The target is bacterial thioredoxin: MSEIQLTDQNFQAEVLDEKTKPVLVDFWAAWCGPCQVQGPIIEQVAKEIGVKAKVGKLDVDANPQTAMAHGVMSIPTLVIYKNGKPVWRVSGLQQKEAILKELEANLN

The starting design is an 87-residue minibinder: SHNINAFAQEPVIDGKNVYMKIIIRVNDKVYKYDIKSVNDTDKVEEAIKLLKETLKKYKDWSDGQREHLKRVIKKLKKVLKKLKALQ

Backbone model:
């Protein structure tokens, strides 16, 4: 599954209104060095989880309203949403295996 | 109407070395703070001061934006305390 480019305009529909599967969101910015390391890892997660989960990225510089509304102050931050609600949140670089474990735990 | 936000890189601290960037946007102005050492506490204090002055100056913006800046100030104060303890 390809990553979705999330924006202030599509976040509601793509993330909060998604009721059939979990959504992983990577909050990032180009000036953030660890975010650049996180990006390829999120791409690998998207490929491995396939259609079982939705995976998206949100650039906080381009989309500050969503980032602020969801309490994102530091980056990278990963959030898993299920039924429109956050069920897992972590800041700082995360490894592929940890992310996949949390996604798999939320598939049901 | 107001493009006011602030985001920080999650700090990485390795001994006396720090890797943390803070970006504050106040409309057309962008303030960048690059924290490289536990001794860069003046830079963190400057970022906090800017955020406090911004909160005071702009009163007609959304409660969400105001609360976000307050949360960033709280986080930066925690970072400041940690860096001072490591000096």
């Amino acid at each position: 599954m390809s990553e979705i480019q999330l924006t202030d305009q599509n976040f509601q529909a793509e993330v909060l209104d998604e009721k059939t599967k979990p959504v992983l969101v990577d909050f990032w910015a180009a000036w953030c060095g660890p975010c650049q390391v996180q990006g390829p890892i999120i791409e690998q997660v998207a490929k491995e989880i396939g259609v079982k989960a939705k995976v998206g990225k949100l650039d906080v510089d381009a989309n500050p309203q969503t980032a602020m509304a969801h309490g994102v102050m530091s980056i990278p931050t990963l959030v898993i949403y299920k039924n429109g609600k956050p069920v897992w949140r972590v800041s700082g670089l995360q490894q592929k295996e940890a992310i996949l474990k949390e996604l798999e735990a939320n598939l049901n | 109407s107001h493009n006011i936000n602030a985001f920080a890189q999650e700090p990485v601290i390795d001994g006396k070395n720090v890797y943390m960037k803070i970006i504050i946007r106040v409309n057309d102005k962008v303030y960048k703070y690059d924290i490289k050492s536990v001794n860069d506490t003046d830079k963190v204090e400057e970022a906090i001061k800017l955020l406090k002055e911004t909160l005071k100056k702009y009163k007609d913006w959304s409660d969400g934006q105001r609360e976000h800046l307050k949360r960033v100030i709280k986080k930066l104060k925690k970072v400041l305390k940690k860096l001072k303890a490591l000096q």

The site runs from target Trp31 and Pro34 across Val60 to the helix bearing Pro64, Ala67 and Met68, and includes the Met73–Ile75 strand, Ser91 and Gly92. The binder's first strand pairs with that target strand through backbone hydrogen bonds from Ala8 and Glu10, while its Phe7 sits among target Trp31, Val60, Pro64, Ala67 and Val72. Its third strand covers target Trp31, and its second helix lies over target Met68 and Met73. Nothing here is measured in a laboratory: both the structures and the effects of mutations are computed.

## Round 1: E10N

E10N causes a large predicted loss of affinity. Binder Glu10, in the loop after the first strand, hydrogen-bonds to target Ser74, pairs with the Ile75 backbone and rests against Ser91 and Gly92. The variant cannot be placed reliably on the target, suggesting that the length or charge of glutamate matters. The starting design remains the running best.

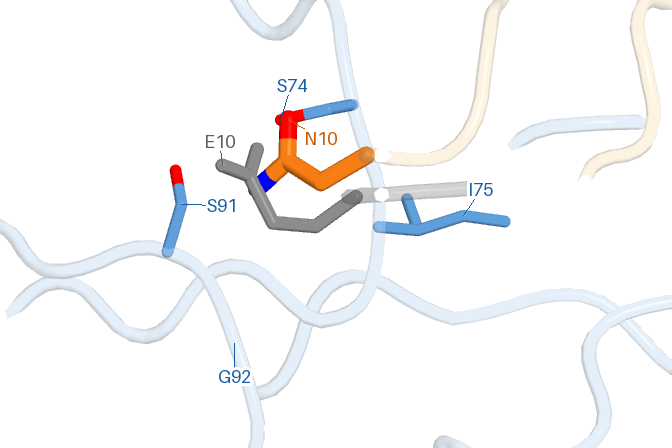
E10N, with the old side chain in gray, the new one in orange and target Ser74, Ile75, Ser91 and Gly92 in blue. Only one of the repeated predictions is pictured each time, with dashes for its possible hydrogen bonds; the text counts only contacts that most of the models share.

## Round 2: K21I

With K21I, predicted affinity rises. This third-strand position touches target Trp31 before and after the mutation. A nonpolar side chain may suit the indole ring in this design, though the contacts alone do not explain the gain. K21I is carried forward.

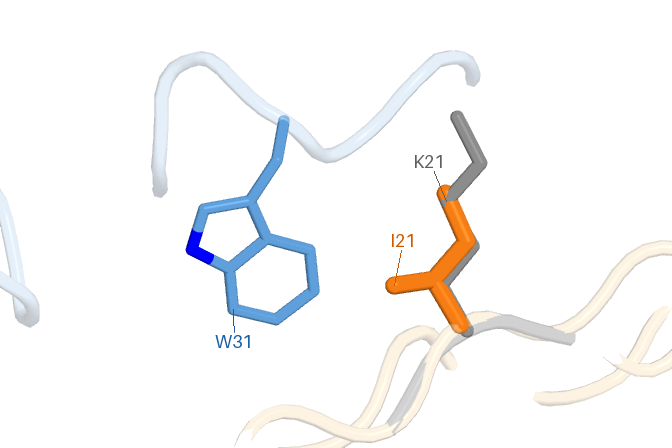
K21I beside target Trp31.

## Round 3: N5W

N5W makes the modelled interaction much weaker. Tryptophan keeps this first-strand position in contact with target Pro64 and Met68, but the salt bridge between binder Arg25 and target Asp61 disappears. The bulky ring may disturb how the sheet sits on the target. Binder Asn5 stays.

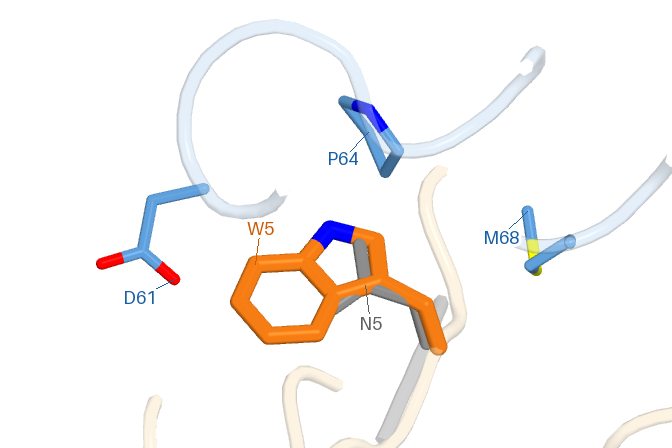
N5W with target Asp61, Pro64 and Met68.

## Round 4: Q9Y, Q65Y, H68V, R71I

Together, Q9Y, Q65Y, H68V and R71I are expected to reduce affinity sharply. In the running best, binder Gln9 meets target Pro34, and the three helix residues collectively cover target Met68 and Met73. The variant has no dependable binding geometry, and no single mutation can be blamed. None is kept.

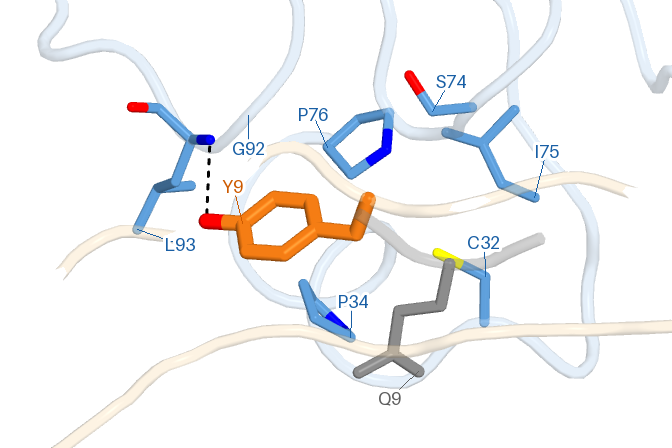
Q9Y among target residues including Pro34, Ile75 and Pro76.

## Round 5: V38P, N39K, D63E, R71E

Predicted affinity falls with V38P, N39K, D63E and R71E. The first three positions make no lasting contact with the target in either design, and binder Glu71 touches target Met73 as arginine does. The contacts leave the loss unexplained, though altered charge or loop shape could contribute. The running best is unchanged.

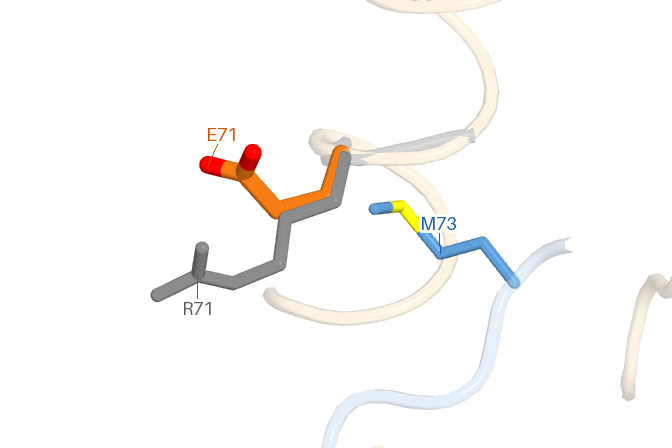
R71E next to target Met73.

## Round 6: A6F, F7M, Q9M, E10W

The combination of A6F, F7M, Q9M and E10W is predicted to be strongly deleterious. Binder Ala6 only grazes target Met73, but the other mutations replace the well-surrounded Phe7 ring, the glutamine against target Pro34 and the glutamate bonded to target Ser74. No reliable complex emerges, plausibly because so much of the pairing segment changes at once. The set is dropped.

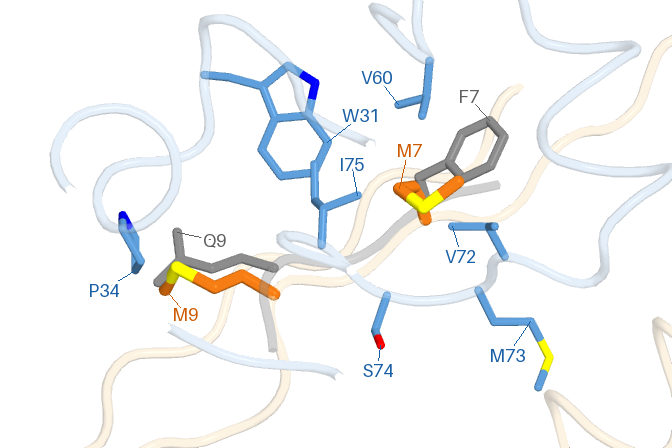
F7M and Q9M with target residues including Trp31, Pro34, Val60 and Val72.

## Round 7: K75M

K75M is expected to enhance affinity. In the second helix, binder Lys75 lies against target Ser74, whereas methionine meets target Met73, joining binder His68, Arg71 and Val72 around it. A flexible, uncharged side chain probably fits this nonpolar surface better. K75M joins K21I in the running best.

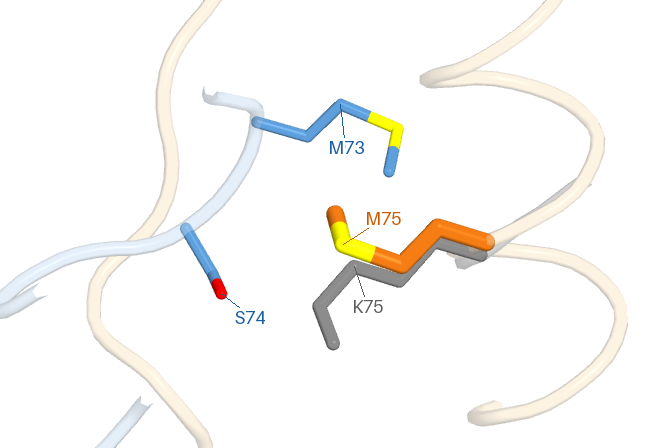
K75M with target Met73 and Ser74.

## Round 8: I23R

I23R leaves predicted affinity about the same. Arginine preserves the third-strand contact with target Trp31 and forms a salt bridge with target Asp61. However, binder Arg25 loses its own bridge to that aspartate, and binder Gln65 leaves target Met68, so the changes may cancel. The mutation is not adopted in this round.

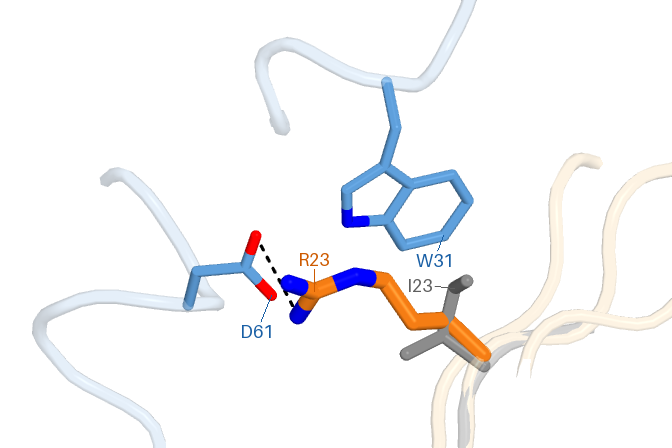
I23R with target Trp31 and Asp61.

## Round 9: F7S, Q9K, R71T, V72R

F7S, Q9K, R71T and V72R bring a large predicted loss. The original residues fill the hollow beside target Trp31 and touch target Pro34 and Met73, while the variant's placement is uncertain. Removing an aromatic ring and putting new charges near nonpolar surfaces are plausible causes that this round cannot separate. The running best stands.

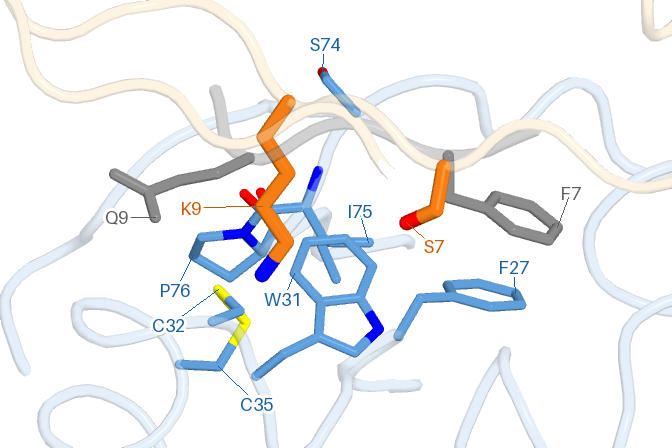
F7S and Q9K, laid onto the earlier design's pose, near target residues including Trp31, Cys32 and Ile75.

## Round 10: I21K

The reversion I21K is predicted to be neutral. Lysine, like isoleucine, rests on target Trp31, presumably through its hydrocarbon stem. The advantage of isoleucine in round 2 is therefore not evident with binder Met75 present. The running best retains Ile21.

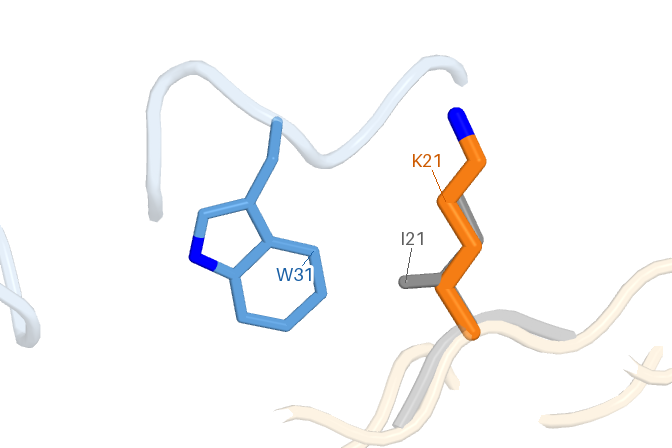
I21K beside target Trp31.

## Round 11: F7P, E10D, I21R, I23V

With F7P, E10D, I21R and I23V, the modelled interaction gets far weaker. The binder sits differently: its Pro7 meets target Gly71 and Met73, and its Asp10 has a backbone hydrogen bond to target Ser74 but no longer pairs with Ile75. Binder Arg21 and Val23 leave target Trp31, the former bonding to target Asp61 and the Met73 backbone, the latter touching target Met68. Proline suits strands poorly and may contribute to the shift, but its effect is not isolated. All four are discarded.

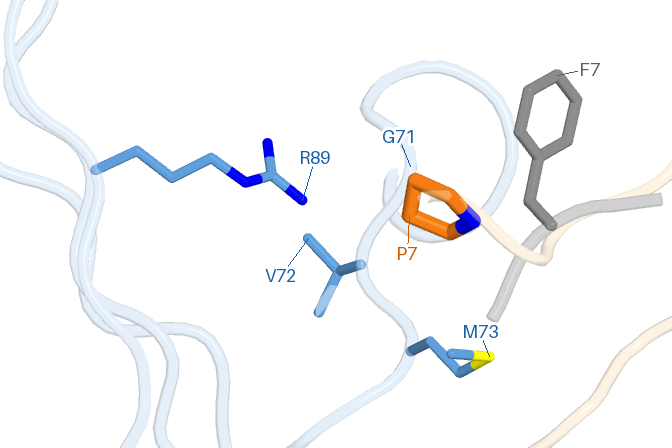
F7P, with the old binder laid onto the new pose, near target Gly71, Val72, Met73 and Arg89.

## Round 12: S62H

Predicted affinity is essentially unchanged by S62H. Neither serine nor histidine at this binder loop position contacts the target consistently, which fits the lack of effect. Serine is kept.

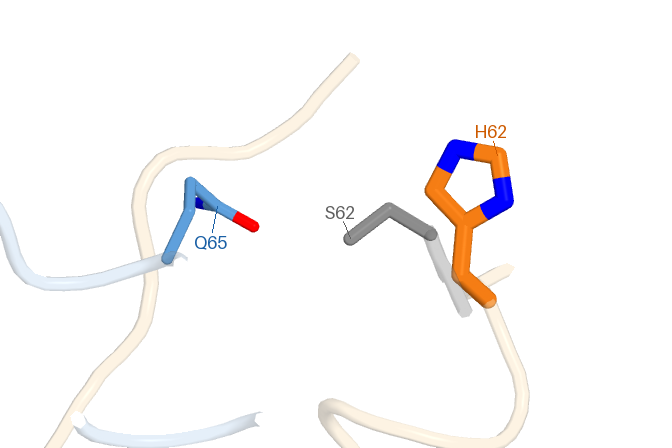
S62H with target Gln65.

## Round 13: M75H

M75H is predicted to be deleterious. Histidine still touches target Met73, and binder Phe7 gains a contact with that residue too, so lost contacts do not explain the result. Since methionine outranks both lysine and histidine, the position appears to prefer a nonpolar side chain. Binder Met75 stays.

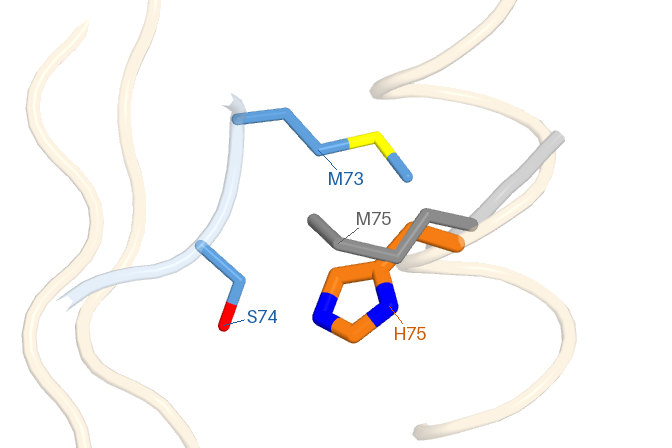
M75H with target Met73 and Ser74.

## Round 14: I21K, I23R, W61L, G64I

I21K, I23R, W61L and G64I together make the modelled interaction stronger. Binder Lys21 and Arg23 both keep contact with target Trp31, and the lysine adds a hydrogen bond to its backbone, although binder Arg25 loses its salt bridge to target Asp61. Binder position 61 has no stable target contact before or after. In the second helix, Ile64 reaches target Met68 and Ala69, where glycine has no steady contact.

That added nonpolar packing is a plausible source of the gain, since I21K and I23R are each neutral alone, but no variant isolates it. All four mutations are carried forward.

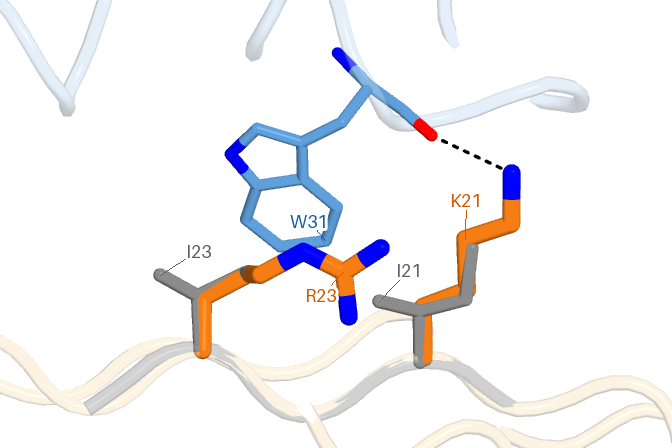
I21K and I23R beside target Trp31.

## Round 15: H68F

H68F has little effect on expected affinity. Phenylalanine keeps this helix position against target Met68 and Met73 and extends to target Gly71 and Val72. Binder Arg71 meanwhile loses contact with target Met73, possibly offsetting the wider coverage. The running best keeps His68.

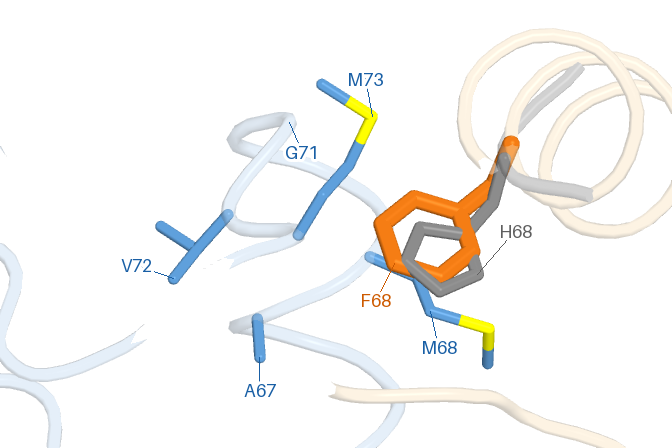
H68F with target Ala67, Met68, Gly71, Val72 and Met73.

## Round 16: N5S

N5S yields neither a clear predicted gain nor a loss. Serine retains the contact with target Met68 and gives up the one with Pro64, which appears dispensable. Taken with N5W, this suggests that the position tolerates a smaller residue better than a much larger one. Binder Asn5 is retained.

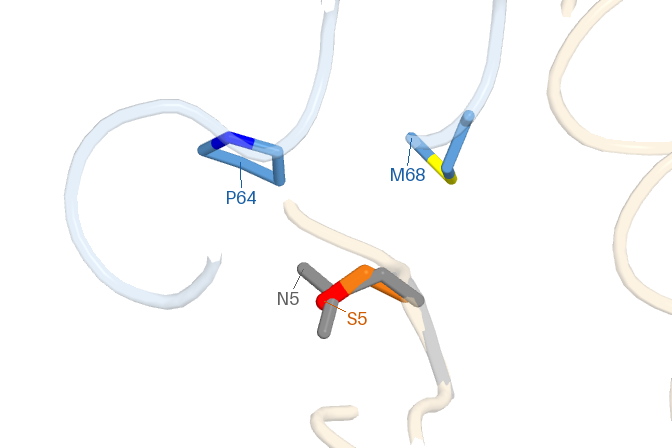
N5S with target Pro64 and Met68.

## The overall best design

The round 14 design is the overall best: SHNINAFAQEPVIDGKNVYMKIRIRVNDKVYKYDIKSVNDTDKVEEAIKLLKETLKKYKDLSDIQREHLKRVIKMLKKVLKKLKALQ

It differs from the start by I23R, W61L, G64I and K75M, with position 21 back at lysine. Its predicted affinity is far higher than that of the start, and its interface is modelled with confidence.

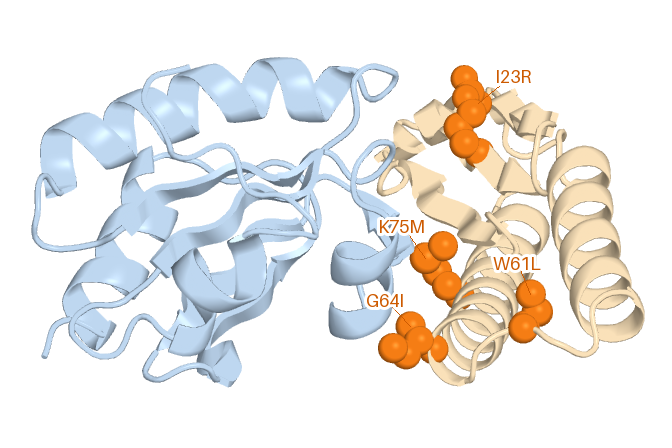
The whole final complex, with the target in pale blue, the binder in pale orange and side chains that differ from the start as orange spheres.

## What this target wants from a binder

The predictions favor a binder strand that pairs with target Met73 and Ile75 through the backbone at positions 8 and 10. They favor glutamate at binder position 10, bonded to target Ser74, and phenylalanine at 7 in the hollow beside target Trp31, although Phe7 is only ever replaced alongside other residues. On the binder's second helix, they favor nonpolar coverage of target Met68 and Met73, with methionine at 75, probably isoleucine at 64, and either histidine or phenylalanine at 68. Against target Trp31, binder positions 21 and 23 accept isoleucine or a long basic side chain, and a salt bridge to target Asp61 appears optional.

The predictions disfavor tryptophan at binder position 5, asparagine at 10 and polar residues at 75, as well as combinations that replace several contact residues and include Phe7 or Gln9.